Target, a DUF3060 domain-containing protein from the Brucella/Ochrobactrum group: MLKIALLAGSLTLLAAPSSFADEQTIEGVGLGREITCTSGDVGIYGAENNVKLKGECGHVTIHGVSHTVTFENARKLSVSGTDNTVSGGATQNLIVEVSNNQVTATLKKGTDPSILEVSGAENIVNVKVDGPSQFDVSGANHQVTWSLAGGSAEPTISISGADNDVTKAE

Starting design, a 70-residue minibinder: DFFKEFFDRVLEILKKYFGKDDDQYELYKEAEKKIKELVEKGPKSTKEFLEATKKIKEIFKELYLKKYKQ

Predicted complex (target, then binder):
């Protein structure tokens, strides 16, 4: 007599049985995904993936070409490759390497000062600094723009290489 | 200085993600060869270095699109 007419078509695949600390991996070309973190790590690999990260992630790795990623919170965010666009959200440690990546985030200290590392060439990084922080910018032709959340100390900044622009926003 | 460090880091990254068990190892070796040729030519200025990084960008794009679109 009854039907189980479930229209719920939403295919929220699967995070559910996943272990709590395991890395969730998105790997391919042109994938679109929305991932809810529960303190776990996330890896995004390949090309042209579009990923939205919700919740609190551990280490987020974005590697490859032309990914578009948004995130809310990550303990550490590593961007390596070319032409990746990443925006969020807060992280304690941000690493941007290789070339032509564009990253926007809030650097928010945890137990230790937050860290920004930028290397390679022509990366564009915009950060809001919330708490003590250290910047290390090396390579060539990077554009790093930073601002302070109210009351935050200015970052300790190390710049090497050539034609790097590390500027406090007005 | 930072030229060589950059090229070495790029190779390290590619080797990490294309590991020995990747069945596309020949594609990685082709990319590695192209990058080593850029290092051997040895950019002598920031402008030459930036031109080399644009070639690396194209190598990355070709490599990852081929790896995952097969």
């Amino acid at each position: 007599m009854l039907k189980i007419a479930l229209l719920a078509g939403s295919l929220t695949l699967l995070a559910a049985p996943s272990s709590f600390a395991d890395e969730q991996t998105i790997e391919g070309v042109g994938l679109g995904r929305e991932i809810t973190c529960t303190s776990g790590d996330v890896g995004i690999y390949g090309a042209e993936n579009n990923v939205k990260l919700k919740g609190e992630c551990g280490h987020v790795t974005i590697h490859g070409v032309s990914h578009t990623v948004t995130f809310e919170n990550a303990r550490k965010l590593s961007v390596s490759g070319t032409d990746n666009t990443v925006s969020g959200g807060a992280t304690q440690n941000l690493i941007v390497e290789v070339s032509n990546n564009q990253v926007t985030a809030t650097l928010k200290k945890g137990t230790d000062p937050s860290i920004l590392e930028v290397s390679g060439a022509e990366n564009i990084v915009n950060v809001k600094v919330d708490g003590p922080s250290q910047f290390d910018v090396s390579g060539a032709n990077h554009q790093v723009t930073w601002s302070l959340a109210g009351g935050s100390a200015e970052p300790t900044i190390s710049i090497s290489g050539a034609d790097n622009d590390v500027t406090k926003a007005e | 200085d930072f030229f060589k460090e950059f090229f070495d880091r790029v190779l390290e990254i590619l080797k990490k993600y294309f590991g020995k068990d990747d069945d596309q190892y020949e594609l990685y070796k082709e990319a590695e060869k192209k990058i080593k040729e850029l290092v051997e030519k040895g950019p002598k200025s920031t402008k030459e270095f930036l031109e080399a990084t644009k070639k690396i960008k194209e190598i990355f794009k070709e490599l990852y699109l081929k790896k995952y679109k097969q």

The site spans target loops rich in glycine, alanine and valine, and adjoining strands that carry Glu27, Tyr45, His63 and Glu97. The binder covers it with helix 1 (including positions 2 to 17) and helix 3 (including positions 46 to 69). All structures and binding outcomes come from computed predictions of the interface, not from measurement. Each mutant is made from and compared with the template, the best design up to that point.

## Mutant 1: positions 68 and 69

Tyr68 to Leu with Lys69 to Ile lowers predicted affinity. Near the end of helix 3, Tyr68 hydrogen-bonds to target Glu27 and lies against Gly28, Val29 and Gly46. Leucine retains only Gly28 and Val29, while Ile69 loses the lysine's contact with Val29. Either shortened side chain could be responsible.

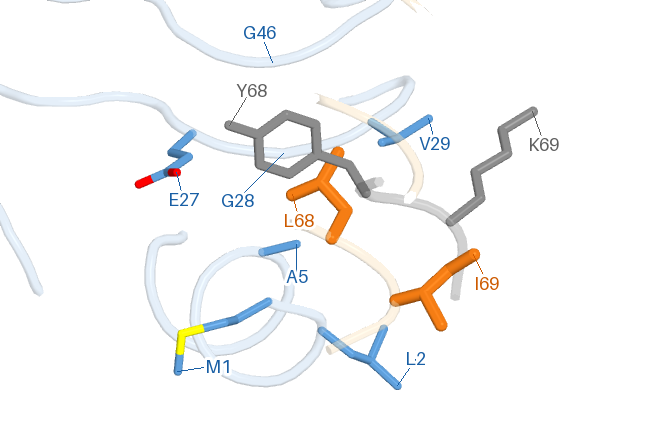
Tyr68 to Leu and Lys69 to Ile (old side chains gray, new orange), with target residues in blue, including Glu27, Gly28, Val29 and Gly46. Throughout, dashed lines are the polar contacts of just the one model drawn; the text follows the consensus of the predictions, so the two can differ.

## Mutant 2: position 64

Tyr64 to Gln, in helix 3, ranks lower. Glutamine preserves the hydrogen bond to target His63 and the contacts with Gly46 and Gly64, but no longer packs against His63. Binder Phe60 also loses target Thr82. The hydrogen bond alone apparently cannot stand in for the ring.

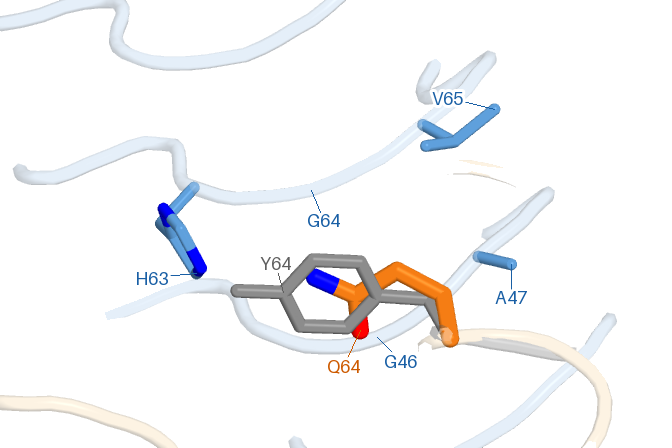
Tyr64 to Gln beside target Gly46, His63 and Gly64.

## Mutant 3: position 61

Lys61 to Gln is expected to hurt. Both side chains reach from helix 3 to target Val65, so the contacts do not explain the result. Removing a positive charge near target Asp83 is one possible cause.

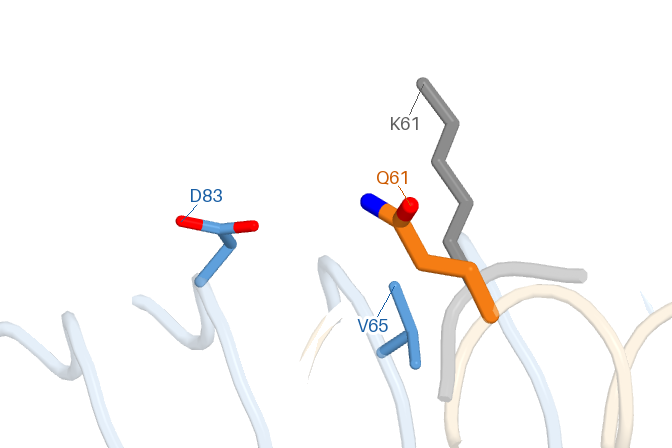
Lys61 to Gln with target Val65 and Asp83.

## Mutant 4: positions 2 and 49

With Phe2 to Asn and Phe49 to Val, predicted affinity is far lower. In the template both rings meet target Ala140, and Phe2 also covers Gly139, Gly161 and Ala162. The mutant cannot be placed reliably on the target. These small loop residues may need broad nonpolar cover, though the edits cannot be judged separately.

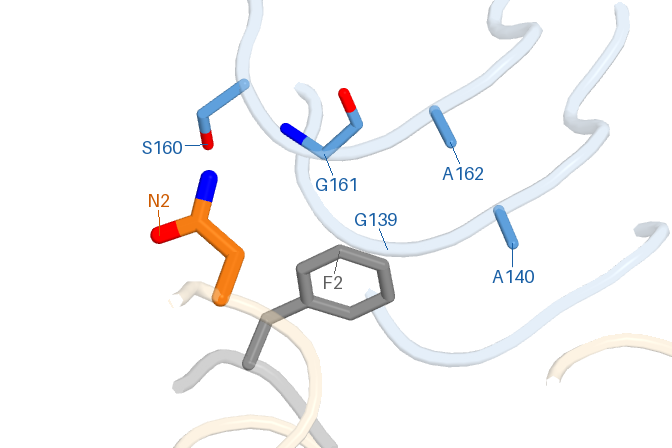
Phe2 to Asn near target Gly139, Ala140, Gly161 and Ala162.

## Mutant 5: positions 9 and 64

Arg9 to Pro with Tyr64 to Met ranks lower. Proline touches target Glu97 without the arginine's salt bridge and may strain helix 1. Methionine keeps target Gly46 and meets Val65, but gives up His63 and Gly64. New contacts elsewhere, including a hydrogen bond from binder Glu5 to target Ser138, evidently do not compensate.

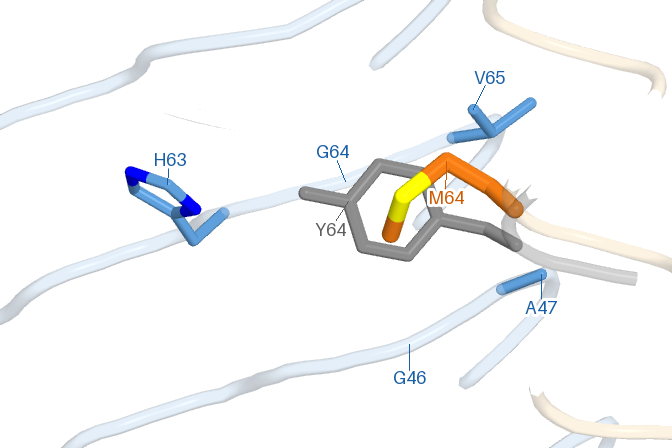
Tyr64 to Met with target Gly46, His63, Gly64 and Val65.

## Mutant 6: positions 9 and 17

Arg9 to Asn with Tyr17 to Asp raises predicted affinity, and this mutant becomes the template. Asn9 replaces the salt bridge to target Glu97 with a hydrogen bond. Where Tyr17 rests on target Tyr45 and His63, Asp17 touches and hydrogen-bonds to His63.

In helix 3, Tyr68 gains target Tyr45 but loses its hydrogen bond to Glu27, and Tyr64 loses its own to His63. Short polar groups on helix 1 may suit these strands, although neither edit can be credited alone.

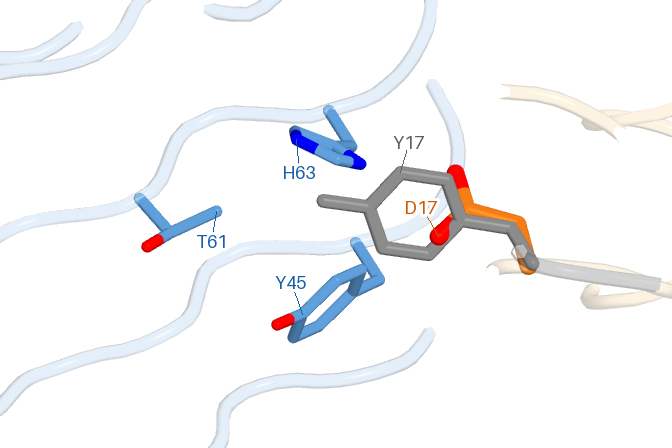
Tyr17 to Asp beside target Tyr45, Thr61 and His63.

## Mutant 7: position 64

Tyr64 to Asn is expected to hurt greatly. The tyrosine spans target Gly46, His63, Gly64 and Val65, whereas the mutant has no dependable binding geometry. Asparagine is probably too short and polar to cover this patch.

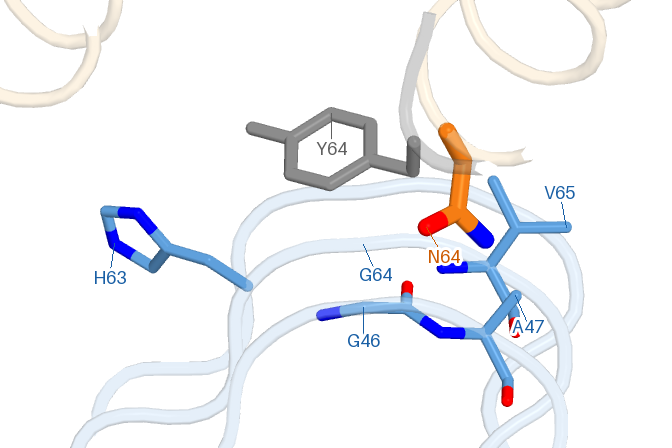
Tyr64 to Asn, overlaid on the template's pose, with target Gly46, His63, Gly64 and Val65.

## Mutant 8: positions 50 and 68

Leu50 to Lys with Tyr68 to Ser ranks far lower. In the template, Leu50 lies against target Glu122 and Asn141, and Tyr68 against Glu27, Gly28, Tyr45 and Gly46. The mutant's placement is uncertain, so lost packing toward both ends of helix 3 is only a plausible explanation.

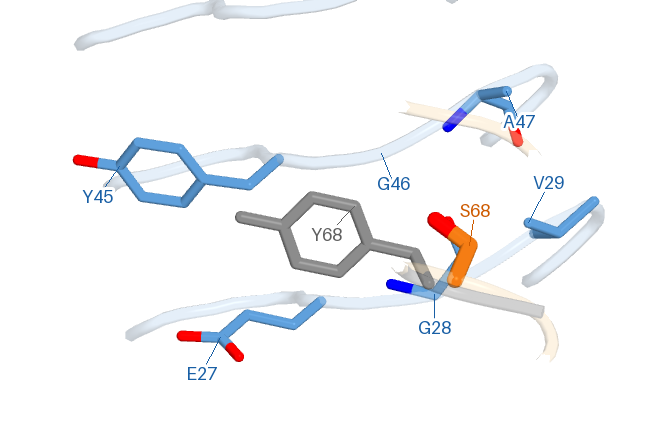
Tyr68 to Ser, overlaid on the template's pose, with target Glu27, Gly28, Tyr45 and Gly46.

## Mutant 9: positions 13 and 17

After Ile13 to His and Asp17 to Ile, predicted affinity is much lower. His13 trades the isoleucine's contact with target Glu97 for hydrogen bonds to His63 and Ser80. Ile17 touches His63 without hydrogen-bonding, and binder Asn9 loses its bond to Glu97. The new polar contacts appear to be poor substitutes for the old.

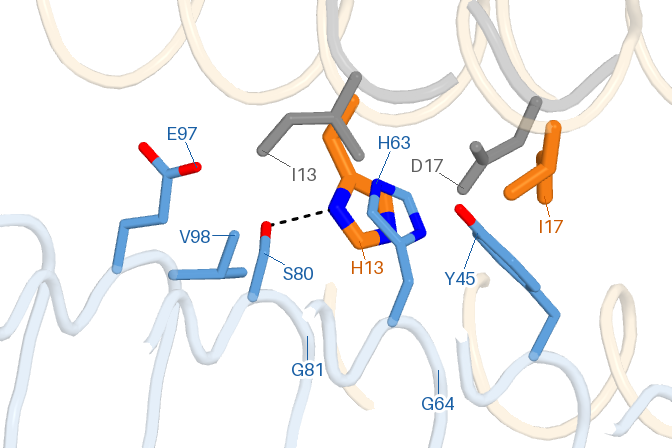
Ile13 to His and Asp17 to Ile near target His63, Ser80 and Glu97.

## Mutant 10: positions 49 and 60

Phe49 to Leu with Phe60 to Met ranks far lower. Leu49 only grazes target Ala140, and Met60 merely brushes Val65 and the Gly81, Thr82 and Val98 surface that Phe60 covers. Binder Asn9 also loses its hydrogen bond to target Glu97. Looser packing along helix 3 is a likely cause, with each edit's share unknown.

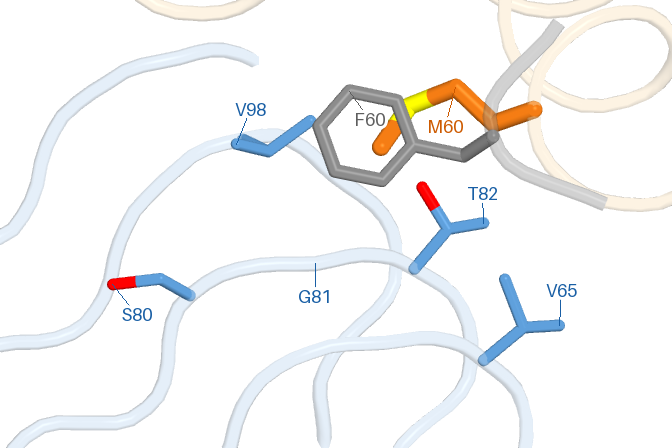
Phe60 to Met among target Val65, Gly81, Thr82 and Val98.

## Mutant 11: positions 2 and 17

Together, Phe2 to Val and Asp17 to Leu are expected to hurt substantially. Valine keeps target Gly139 and Gly161 but misses Ala140. Leucine stays against target His63 but cannot form the aspartate's hydrogen bond. Both losses may matter, and a restored bond from binder Tyr68 to target Glu27 does not rescue the mutant.

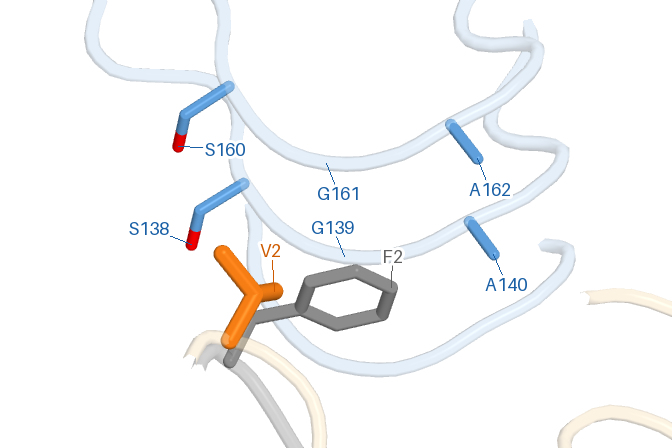
Phe2 to Val with target Gly139, Ala140 and Gly161.

## Mutant 12: positions 17 and 64

Asp17 to Asn with Tyr64 to Thr gives far lower predicted affinity. Asn17 drops the charge but preserves the hydrogen bond to target His63. Thr64 loses target His63 and Gly64, and binder Phe60 shifts from Thr82 and Val98 to Gly64. The contacts point toward position 64, though the lost charge could contribute.

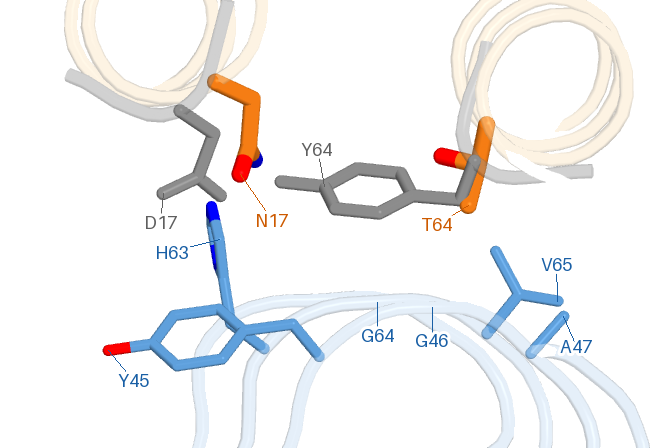
Tyr64 to Thr and Asp17 to Asn around target Gly46, His63, Gly64 and Val65.

## Mutant 13: positions 2 and 60

Phe2 to Tyr with Phe60 to Leu ranks higher, and both edits enter the template. Tyr2 keeps an aromatic ring on target Gly139, Ala140 and Gly161. Leu60 retains target Thr82 but gives up Gly81 and Val98. These contacts neither explain the gain nor show which edit supplies it.

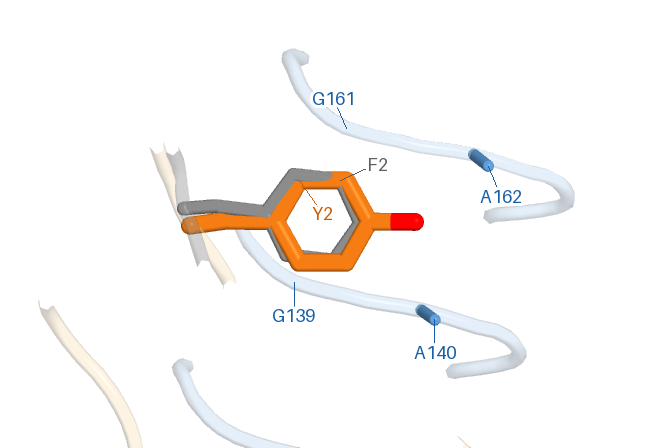
Phe2 to Tyr beside target Gly139, Ala140, Gly161 and Ala162.

## Mutant 14: position 64

Tyr64 to Phe lowers predicted affinity. The ring still meets target Gly46, Gly64 and Val65, and adds His63. However, binder Val10, Ile13 and Leu60 lose target Val98, Ser80 and Thr82, respectively. Removing the hydroxyl may alter how the whole binder sits.

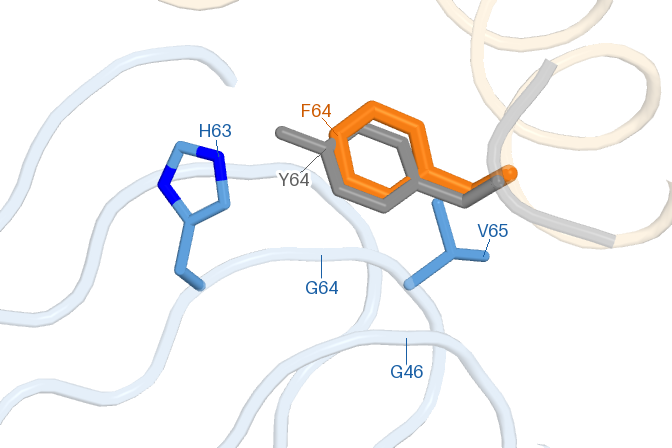
Tyr64 to Phe with target Gly46, His63, Gly64 and Val65.

## Mutant 15: position 65

Leu65 to Ile, in helix 3, is expected to help and is carried into the template. Leucine rests on target Val29 and Ala47, while isoleucine only skims these and Glu48. Binder Lys57 gains target Asn100, but Val10, Ile13 and Tyr64 lose target Val98, Ser80 and Gly46, respectively. Branching closer to the backbone may reseat the helix, although the contacts offer no clear reason for the gain.

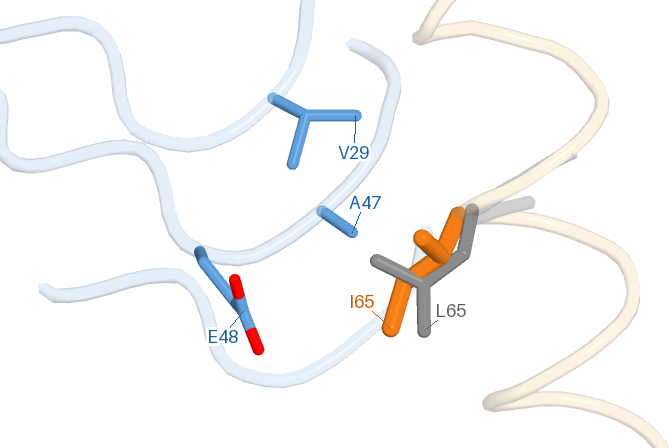
Leu65 to Ile near target Val29, Ala47 and Glu48.

## Mutant 16: position 64

Tyr64 to Thr, this time alone, ranks far lower. Threonine keeps target Val65 and exchanges Gly64 for Gly46, while binder Ile13 gains target His63. The small side chain presumably cannot replace the ring's broad surface, which could also account for mutant 12.

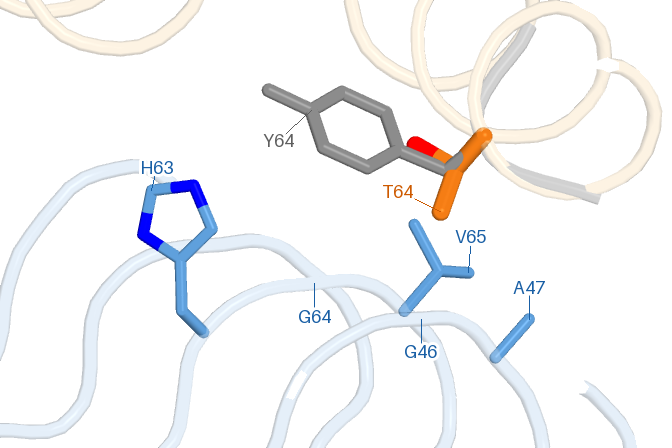
Tyr64 to Thr beside target Gly46, His63, Gly64 and Val65.

## The resulting design

The best design overall is mutant 15: DYFKEFFDNVLEILKKDFGKDDDQYELYKEAEKKIKELVEKGPKSTKEFLEATKKIKEILKELYIKKYKQ

It carries Phe2 to Tyr, Arg9 to Asn, Tyr17 to Asp, Phe60 to Leu and Leu65 to Ile. Its predicted affinity is far higher than the starting design's, and its interface is modelled with confidence.

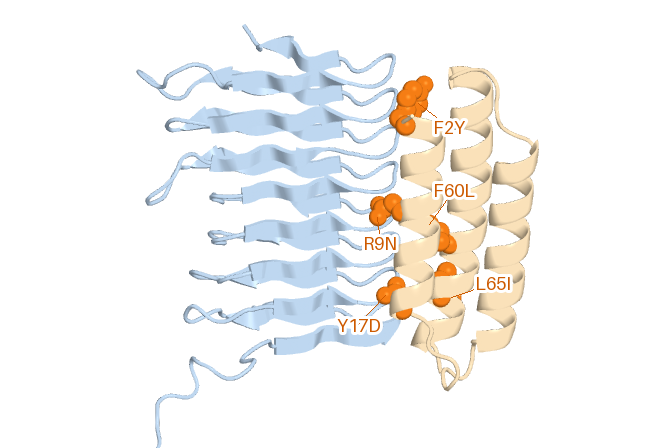
The final complex, with the target pale blue, the binder pale orange and side chains that differ from the start as orange spheres.

## What the target wants from a binder

The predictions favor aromatic rings over the target's glycine-rich loops. The clearest case is binder Tyr64, on target Gly64 and Val65: even phenylalanine ranks lower, and asparagine and threonine rank far lower. Paired edits also support keeping Tyr2 and Phe49 around target Ala140, and Tyr68 over Glu27, Gly28, Tyr45 and Gly46. Position 60 accepts leucine, at least alongside Tyr2, and isoleucine is preferred to leucine at 65.

Against the polar strand residues, the favored combination is binder Asn9 and Asp17, hydrogen-bonded to target Glu97 and His63. Binder Lys57 and Lys61 both form salt bridges with target Asp83 in the final model, though only Lys61 is tested by an edit.

The predictions argue against shrinking Tyr64 or neutralizing Lys61. With less certainty, because the edits come in pairs, they also disfavor nonaromatic residues at 2, 49 and 68, proline at 9, and aliphatic residues at 17.